# Mutating a minibinder against an IalB family protein

Our target is an IalB family protein from Candidatus Pelagibacteraceae.

Target sequence: MFKKLHLKIVFLFFSIFLIQNVNSEESKNQPNSLTKQYRDWVYRCVNVNKKNQCEILQTLTINNTNIQFSFAFSNFINDENELKEVLNIITPLGINVQKKVELKFHKGTVVNLPITRCEVFGCVISLSNNSPDNAIVSLFNQIKDSMNKSIYFELSIDAFQKEPIVIKSSLQGFNNAYKELSKSRS

Starting binder: SLEAEIEKYKARLLKRGVPEEDIISLMMAYQRYASQRSGPEEADKLLVKMLKRYLDSVDRRRKKKKDDDD

In silico complex, binder last:
Amino acid sequence: MFKKLHLKIVFLFFSIFLIQNVNSEESKNQPNSLTKQYRDWVYRCVNVNKKNQCEILQTLTINNTNIQFSFAFSNFINDENELKEVLNIITPLGINVQKKVELKFHKGTVVNLPITRCEVFGCVISLSNNSPDNAIVSLFNQIKDSMNKSIYFELSIDAFQKEPIVIKSSLQGFNNAYKELSKSRS
Amino acid sequence: SLEAEIEKYKARLLKRGVPEEDIISLMMAYQRYASQRSGPEEADKLLVKMLKRYLDSVDRRRKKKKDDDD
Repeated sequence: MFKKLHLKIVFLFFSIFLIQNVNSEESKNQPNSLTKQYRDWVYRCVNVNKKNQCEILQTLTINNTNIQFSFAFSNFINDENELKEVLNIITPLGINVQKKVELKFHKGTVVNLPITRCEVFGCVISLSNNSPDNAIVSLFNQIKDSMNKSIYFELSIDAFQKEPIVIKSSLQGFNNAYKELSKSRS
Repeated sequence: SLEAEIEKYKARLLKRGVPEEDIISLMMAYQRYASQRSGPEEADKLLVKMLKRYLDSVDRRRKKKKDDDD
């Protein structure tokens, strides 16, 4: 009777220990973060330089490849204590950086965006309503309005092939993710 | 610390007139990239290197403009 009871206790203790170790490893490999799924969009907050920085994010992988795109929308408080927003699109490397990337919304506009710069992790398109250029602010607002009105958009990129690379992005959950983002202040 | 270095280079970039949204966009993109590959300390080291290179580029452009104006 004692031998059976000790064996069961030791077995339960091992199970608890393994669960705790898995949680510790996850904490080491990722910054302190909060995530919430809104259909095809993720609301996430991470600690960046001791500040809680939040974004809404969609990452797309082209089927049967390891080619990834990301779309991120975040906010921040600028030097004038105003709430501003930034759109960040990351494309794979190996694209034609001399051509603009096309966004075609289900409802709303077709827009063409220049690539801002390329980094080791991909080519970056950055757009914000914090720009002193009214044309850039207007373009940012046009994109945001189209994202709120549409259920999808298509992104087209020239990659030196016969046809452009086209990615279809779902906007299902964007409005709810954006509401969650709007409650957080960076 | 790495946090102090990030704030130092961020503040210097802002003082040189780099748009804050460009700094935010870069920092968030690097955080995503680094978190897929390594832990948070390695991500912060890469971020410091990136911000420093960006600052050096801005300072070279400012020095060139000053020399041309003089």

Every structure and binding outcome here comes from prediction, and none has been measured.

## Serine 25 to asparagine, methionine 28 to histidine

If we make these two mutations, the binder is predicted to bind worse. In the starting design, Ser25 hydrogen-bonds to the target's Asn88, and Met28 rests against its Gln53 and Glu55. The mutant cannot be placed reliably, so we cannot say which mutation matters. We keep the starting design.

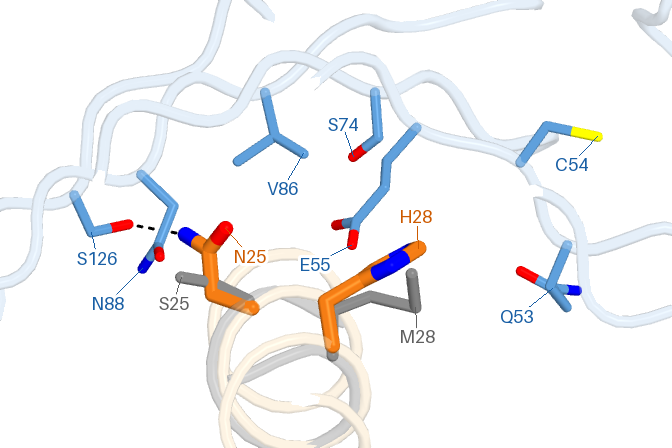
Serine 25 to asparagine and methionine 28 to histidine near target Gln53, Glu55 and Asn88, with old side chains gray, new ones orange and target residues blue. These views use one predicted model apiece and draw its polar contacts as dashes; the description keeps to bonds found in a majority of the models.

## Serine 57 to glutamate

All told, this mutant is predicted to bind more strongly. Ser57, on the binder's third helix, has no lasting contact with the target. Glutamate is longer and negatively charged, and it forms a salt bridge with the target's Arg117, which plausibly explains the gain. We carry it forward.

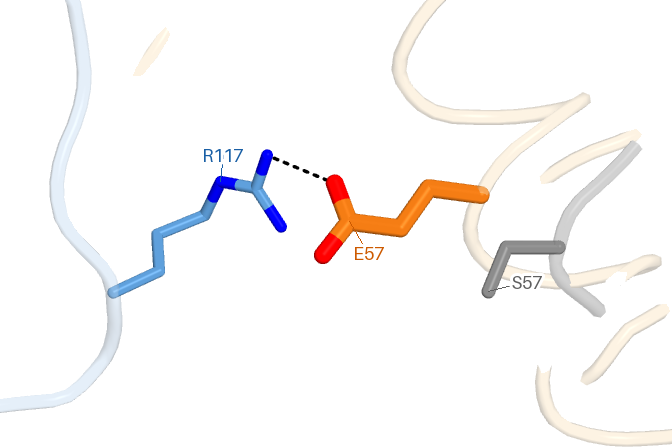
Serine 57 to glutamate, beside target Arg117.

## Isoleucine 24 to valine, serine 25 to glycine

We try this pair on the second helix, and modelled binding rises. Valine keeps isoleucine's contact with target Phe76 and adds Gln53, while glycine hydrogen-bonds to target Asn88 through its backbone. Smaller side chains may let the helix settle closer, though we cannot divide the credit. Both stay.

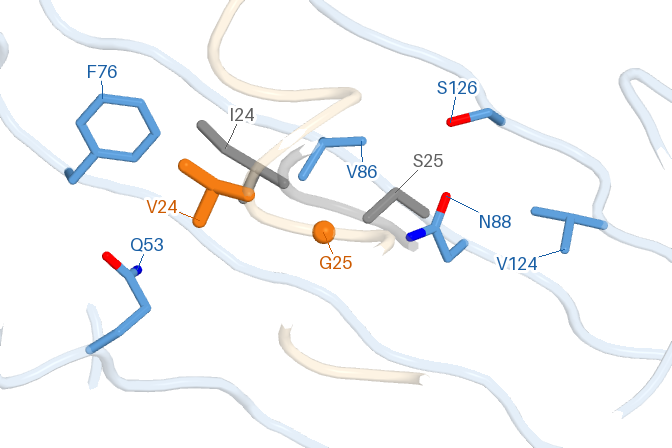
Isoleucine 24 to valine and serine 25 to glycine, near target Gln53, Phe76 and Asn88.

## Glutamate 21 to arginine, arginine 32 to isoleucine

What these mutations do to predicted binding is weaken it greatly. In the best design so far, Glu21 nestles among target residues including Phe76, Val86 and Ser128, and hydrogen-bonds to the backbone of Asn130. The binder's Arg32 forms a salt bridge with target Glu55. Reversing one charge and removing the other probably disrupts these sites, but the mutant has no dependable pose to inspect.

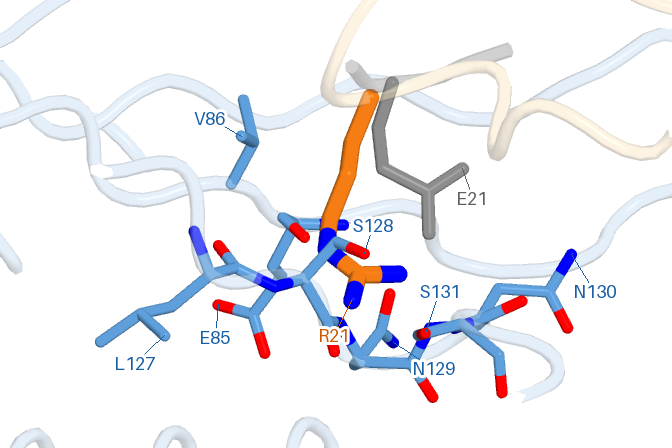
Glutamate 21 to arginine, with the mutant laid onto the earlier pose near target Val86, Ser128 and Asn130.

## Tyrosine 30 to arginine

This mutation likely disfavors complex formation, according to the model. The binder's Tyr30 lies against target Phe121, whereas arginine only grazes target Val48, and the binder shifts. Losing the aromatic contact may contribute, as may the added charge.

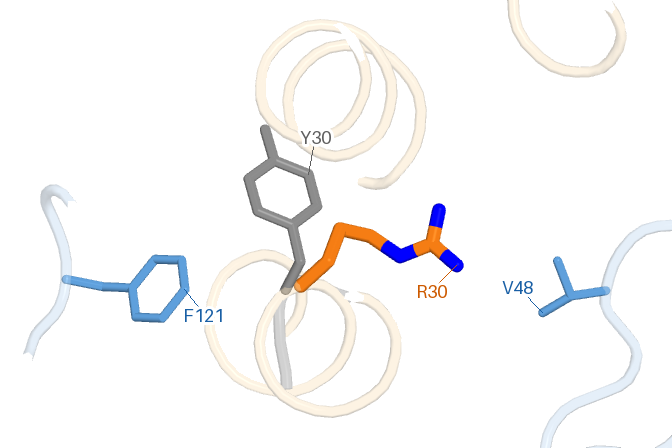
Tyrosine 30 to arginine, with target Val48 and Phe121.

## Glycine 17 to isoleucine, methionine 50 to glutamine

With these mutations, computed binding comes out far weaker than for the best design so far. Binder position 17, in a loop, only brushes the target before and after. Met50 sits against the target's Glu119 and Phe121, but the more polar glutamine finds no steady partner, and the pose moves. Either lost packing or a less flexible loop could be responsible.

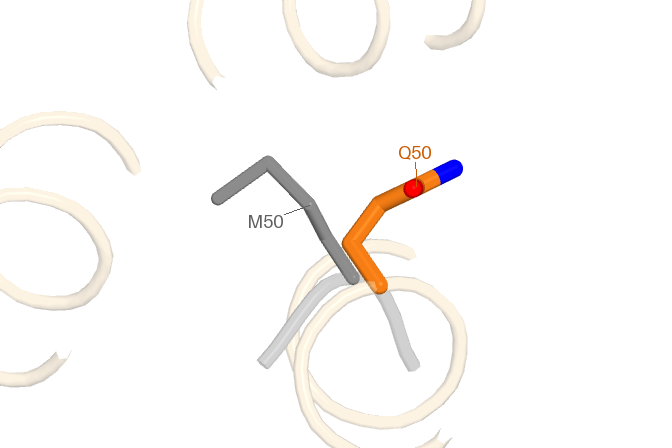
Methionine 50 to glutamine, with the old binder laid onto the new pose and no target residue near enough to draw.

## Glutamate 7 to glutamine, aspartate 22 to serine

If we neutralize these two acids, the binder is expected to bind worse. Its Glu7 hydrogen-bonds to target Asn49, and its Asp22 to target Ser128. Both replacements make only glancing contact, so the two lost bonds are a reasonable explanation.

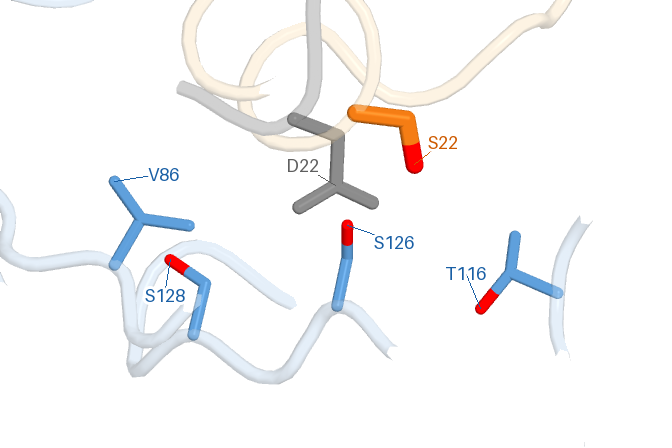
Aspartate 22 to serine, near target Thr116, Ser126 and Ser128.

## Glutamate 21 to aspartate, arginine 32 to phenylalanine

Overall, this mutant binds far more weakly in the prediction. Aspartate keeps the charge but is shorter, touching only target Ser128 and Ser131. Phenylalanine still lies against target Arg44 and Glu55 but cannot form the salt bridge. The binder shifts, and either loss could be behind the drop.

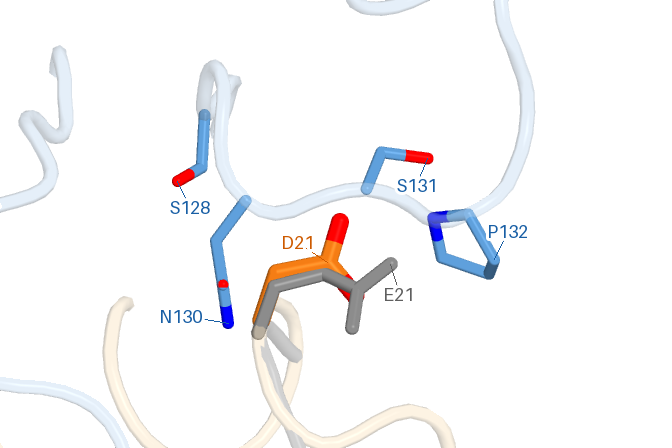
Glutamate 21 to aspartate, with the old binder laid onto the new pose near target Ser128, Asn130 and Ser131.

## Glycine 25 to tyrosine

We try tyrosine here, and modelled binding drops sharply. The backbone of the binder's Gly25 comes close enough to hydrogen-bond to target Asn88, which probably leaves no room for a ring. That remains an inference, because the mutant has no trustworthy placement.

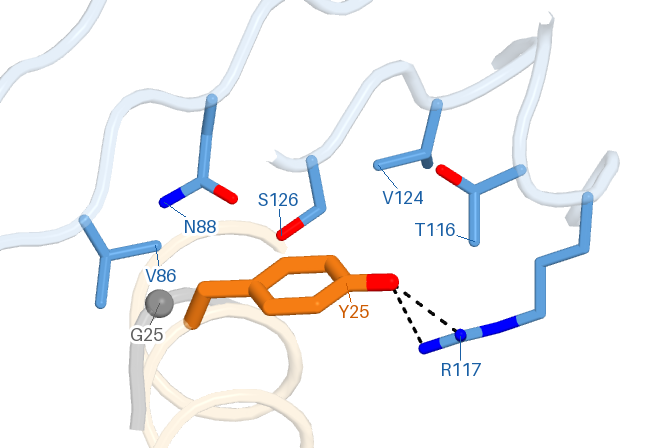
Glycine 25 to tyrosine, near target Val86, Asn88 and Val124.

## Glutamate 20 to glycine

The predicted effect of this mutation is to weaken binding greatly. The binder's Glu20 leans on target Phe76, which glycine hardly reaches, and neighboring binder Pro19 loses its contacts with target Asn130 and Pro132. Glycine may also loosen the start of the second helix.

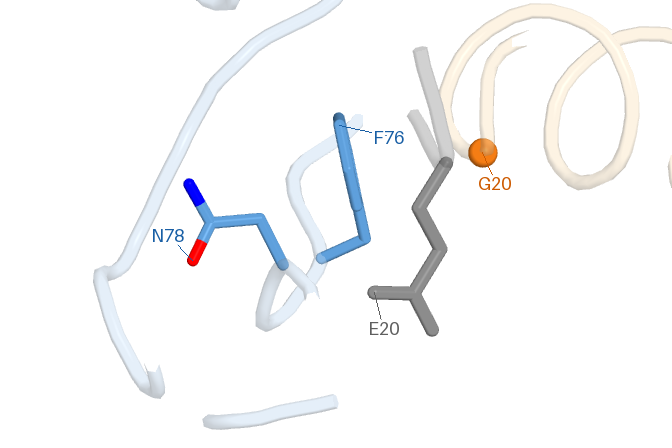
Glutamate 20 to glycine, beside target Phe76 and Asn78.

## Glutamate 21 to isoleucine

The model suggests that isoleucine here disfavors complex formation. Of glutamate's broad set of target contacts, it retains only Val86 and Ser128, and the pose changes. Its hydrocarbon side chain cannot hydrogen-bond to the backbone of target Asn130, which may be part of the cost.

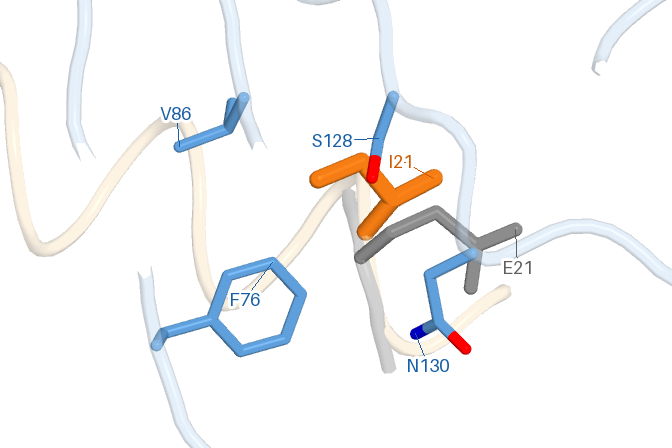
Glutamate 21 to isoleucine, with the old binder laid onto the new pose near target Phe76, Val86, Ser128 and Asn130.

## Glutamate 7 to isoleucine, glutamate 21 to tryptophan

With this pair, predicted binding comes out weaker than for the best design so far. Isoleucine touches target Asn49 without the hydrogen bond. Tryptophan covers much of glutamate's site but lacks its bond to the backbone of target Asn130. Hydrophobic bulk seems a poor substitute for these polar contacts.

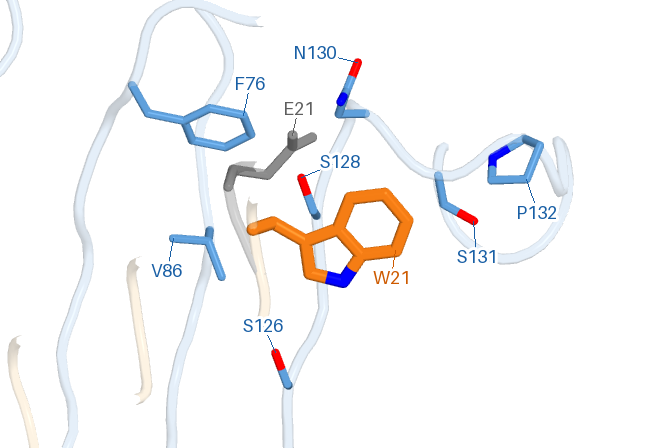
Glutamate 21 to tryptophan, among target Phe76, Val86, Ser128, Asn130 and Pro132.

## Glutamate 3 to aspartate, tyrosine 30 to glycine

If we make both mutations, the binder is predicted to bind better. Aspartate preserves the salt bridge with target Lys50, while glycine gives up most of the contact with target Phe121, so the tyrosine ring appears dispensable. These local contacts don't explain the gain. Elsewhere, binder Asp22 and Arg32 pick up hydrogen bonds to target Ser126 and Ser70, respectively, which may help. We keep both mutations.

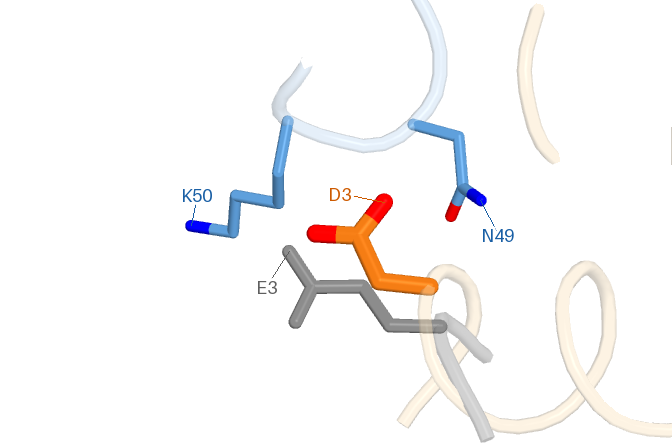
Glutamate 3 to aspartate, beside target Asn49 and Lys50.

## Glutamate 7 to aspartate, glycine 30 to arginine

All told, this mutant is computed to bind far more weakly. Aspartate keeps the hydrogen bond to target Asn49 but loses the packing, and arginine finds no consistent partner. The bond from binder Arg32 to target Ser70 also disappears. Arginine at position 30 again accompanies a loss, though here we cannot isolate its effect.

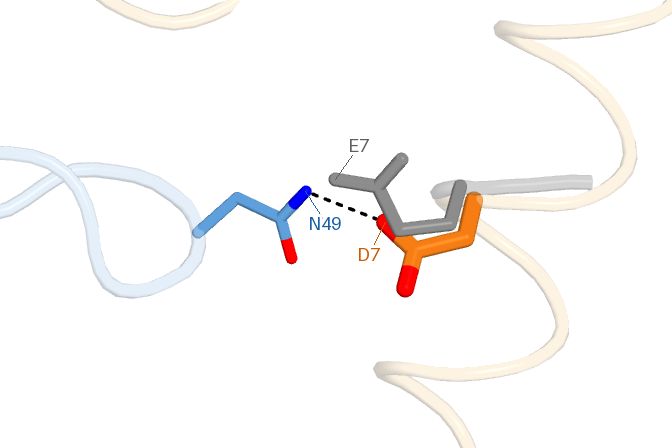
Glutamate 7 to aspartate, beside target Asn49.

## Leucine 26 to glutamine

We try glutamine, and binding rises in the model. The binder's Leu26 rests against target Glu119. Glutamine instead hydrogen-bonds to target Arg117 and touches Val124, while binder Arg61 gains a bond to the backbone of target Thr116. An amide seems better suited than a hydrocarbon to this charged patch. We carry it forward.

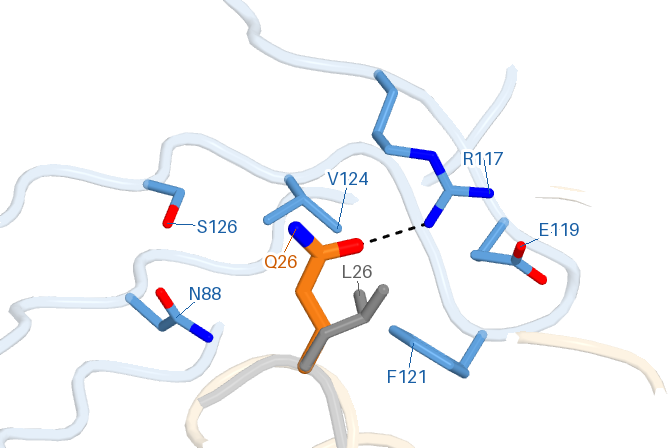
Leucine 26 to glutamine, near target Arg117, Glu119 and Val124.

## Alanine 29 to asparagine, glutamate 57 to alanine

What this pair does to expected binding is weaken it severely. Asparagine keeps alanine's contacts with target Ile90 and Phe121 and adds Asn88, but it brings a larger, polar group into a greasy spot. Alanine at binder position 57 gives up the salt bridge with target Arg117. Both may contribute.

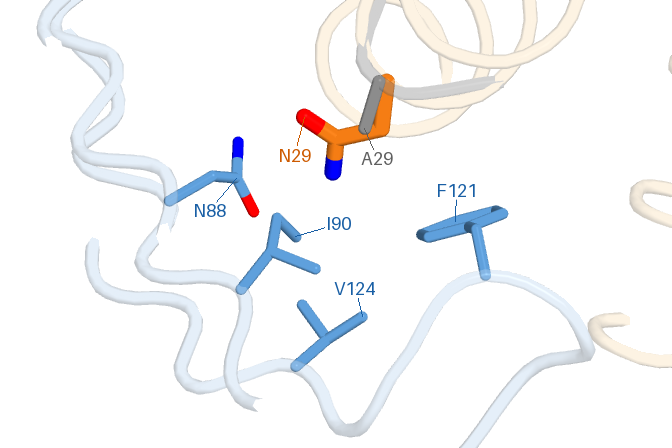
Alanine 29 to asparagine, near target Asn88, Ile90 and Phe121.

## Tyrosine 54 to glycine

This mutation is predicted to strongly disfavor complex formation. The binder's Tyr54 lies against target Arg117, which glycine scarcely contacts, and the salt bridge from binder Glu57 is lost too. The ring may hold that arginine in position, and glycine may also destabilize the third helix.

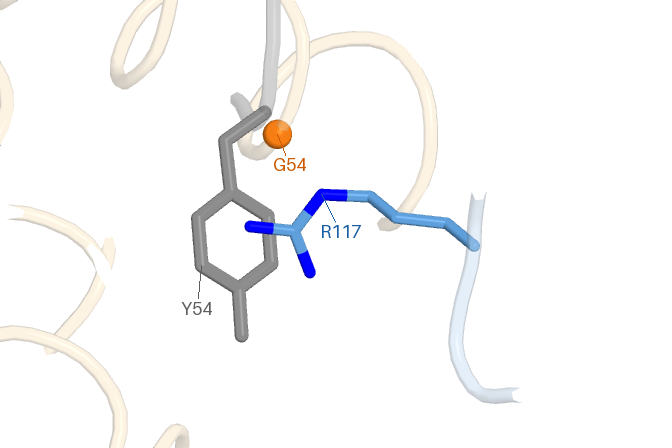
Tyrosine 54 to glycine, beside target Arg117.

## What this target wants

Our best design overall is the one that introduces glutamine at position 26, and it is predicted to bind far better than the start, with a confidently modelled interface. Its new residues are Asp3, Val24, Gly25, Gln26, Gly30 and Glu57.

Final binder: SLDAEIEKYKARLLKRGVPEEDIVGQMMAGQRYASQRSGPEEADKLLVKMLKRYLDEVDRRRKKKKDDDD

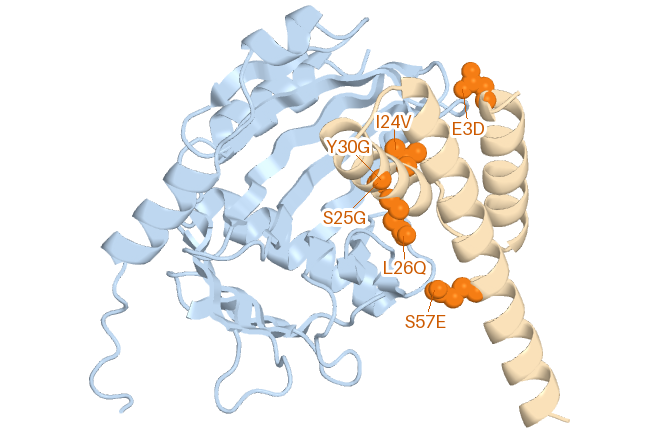
The final complex, with the target pale blue, the binder pale orange and side chains that differ from the start as orange spheres.

The predictions favor a second helix lying close against the target's strands. They prefer glutamate at binder position 20, against target Phe76, and at 21, reaching the backbone of target Asn130. The favored helix has small residues at 24, 25 and 29, and retains Met28 and Arg32 against target Glu55, although each of these except position 25 is tested only in pairs.

They also favor surrounding the target's Arg117 with an amide at binder position 26, an aromatic ring at 54 and an acid at 57, with binder Met50 against target Phe121 nearby. On the first helix, the favored design keeps an acid at position 3 for target Lys50 and glutamate at 7 for target Asn49.

Finally, the predictions argue against bulk at binder position 25, arginine at 30, glycine at 20 or 54, and trading the polar contacts of Glu7, Glu21 or Arg32 for hydrophobic ones.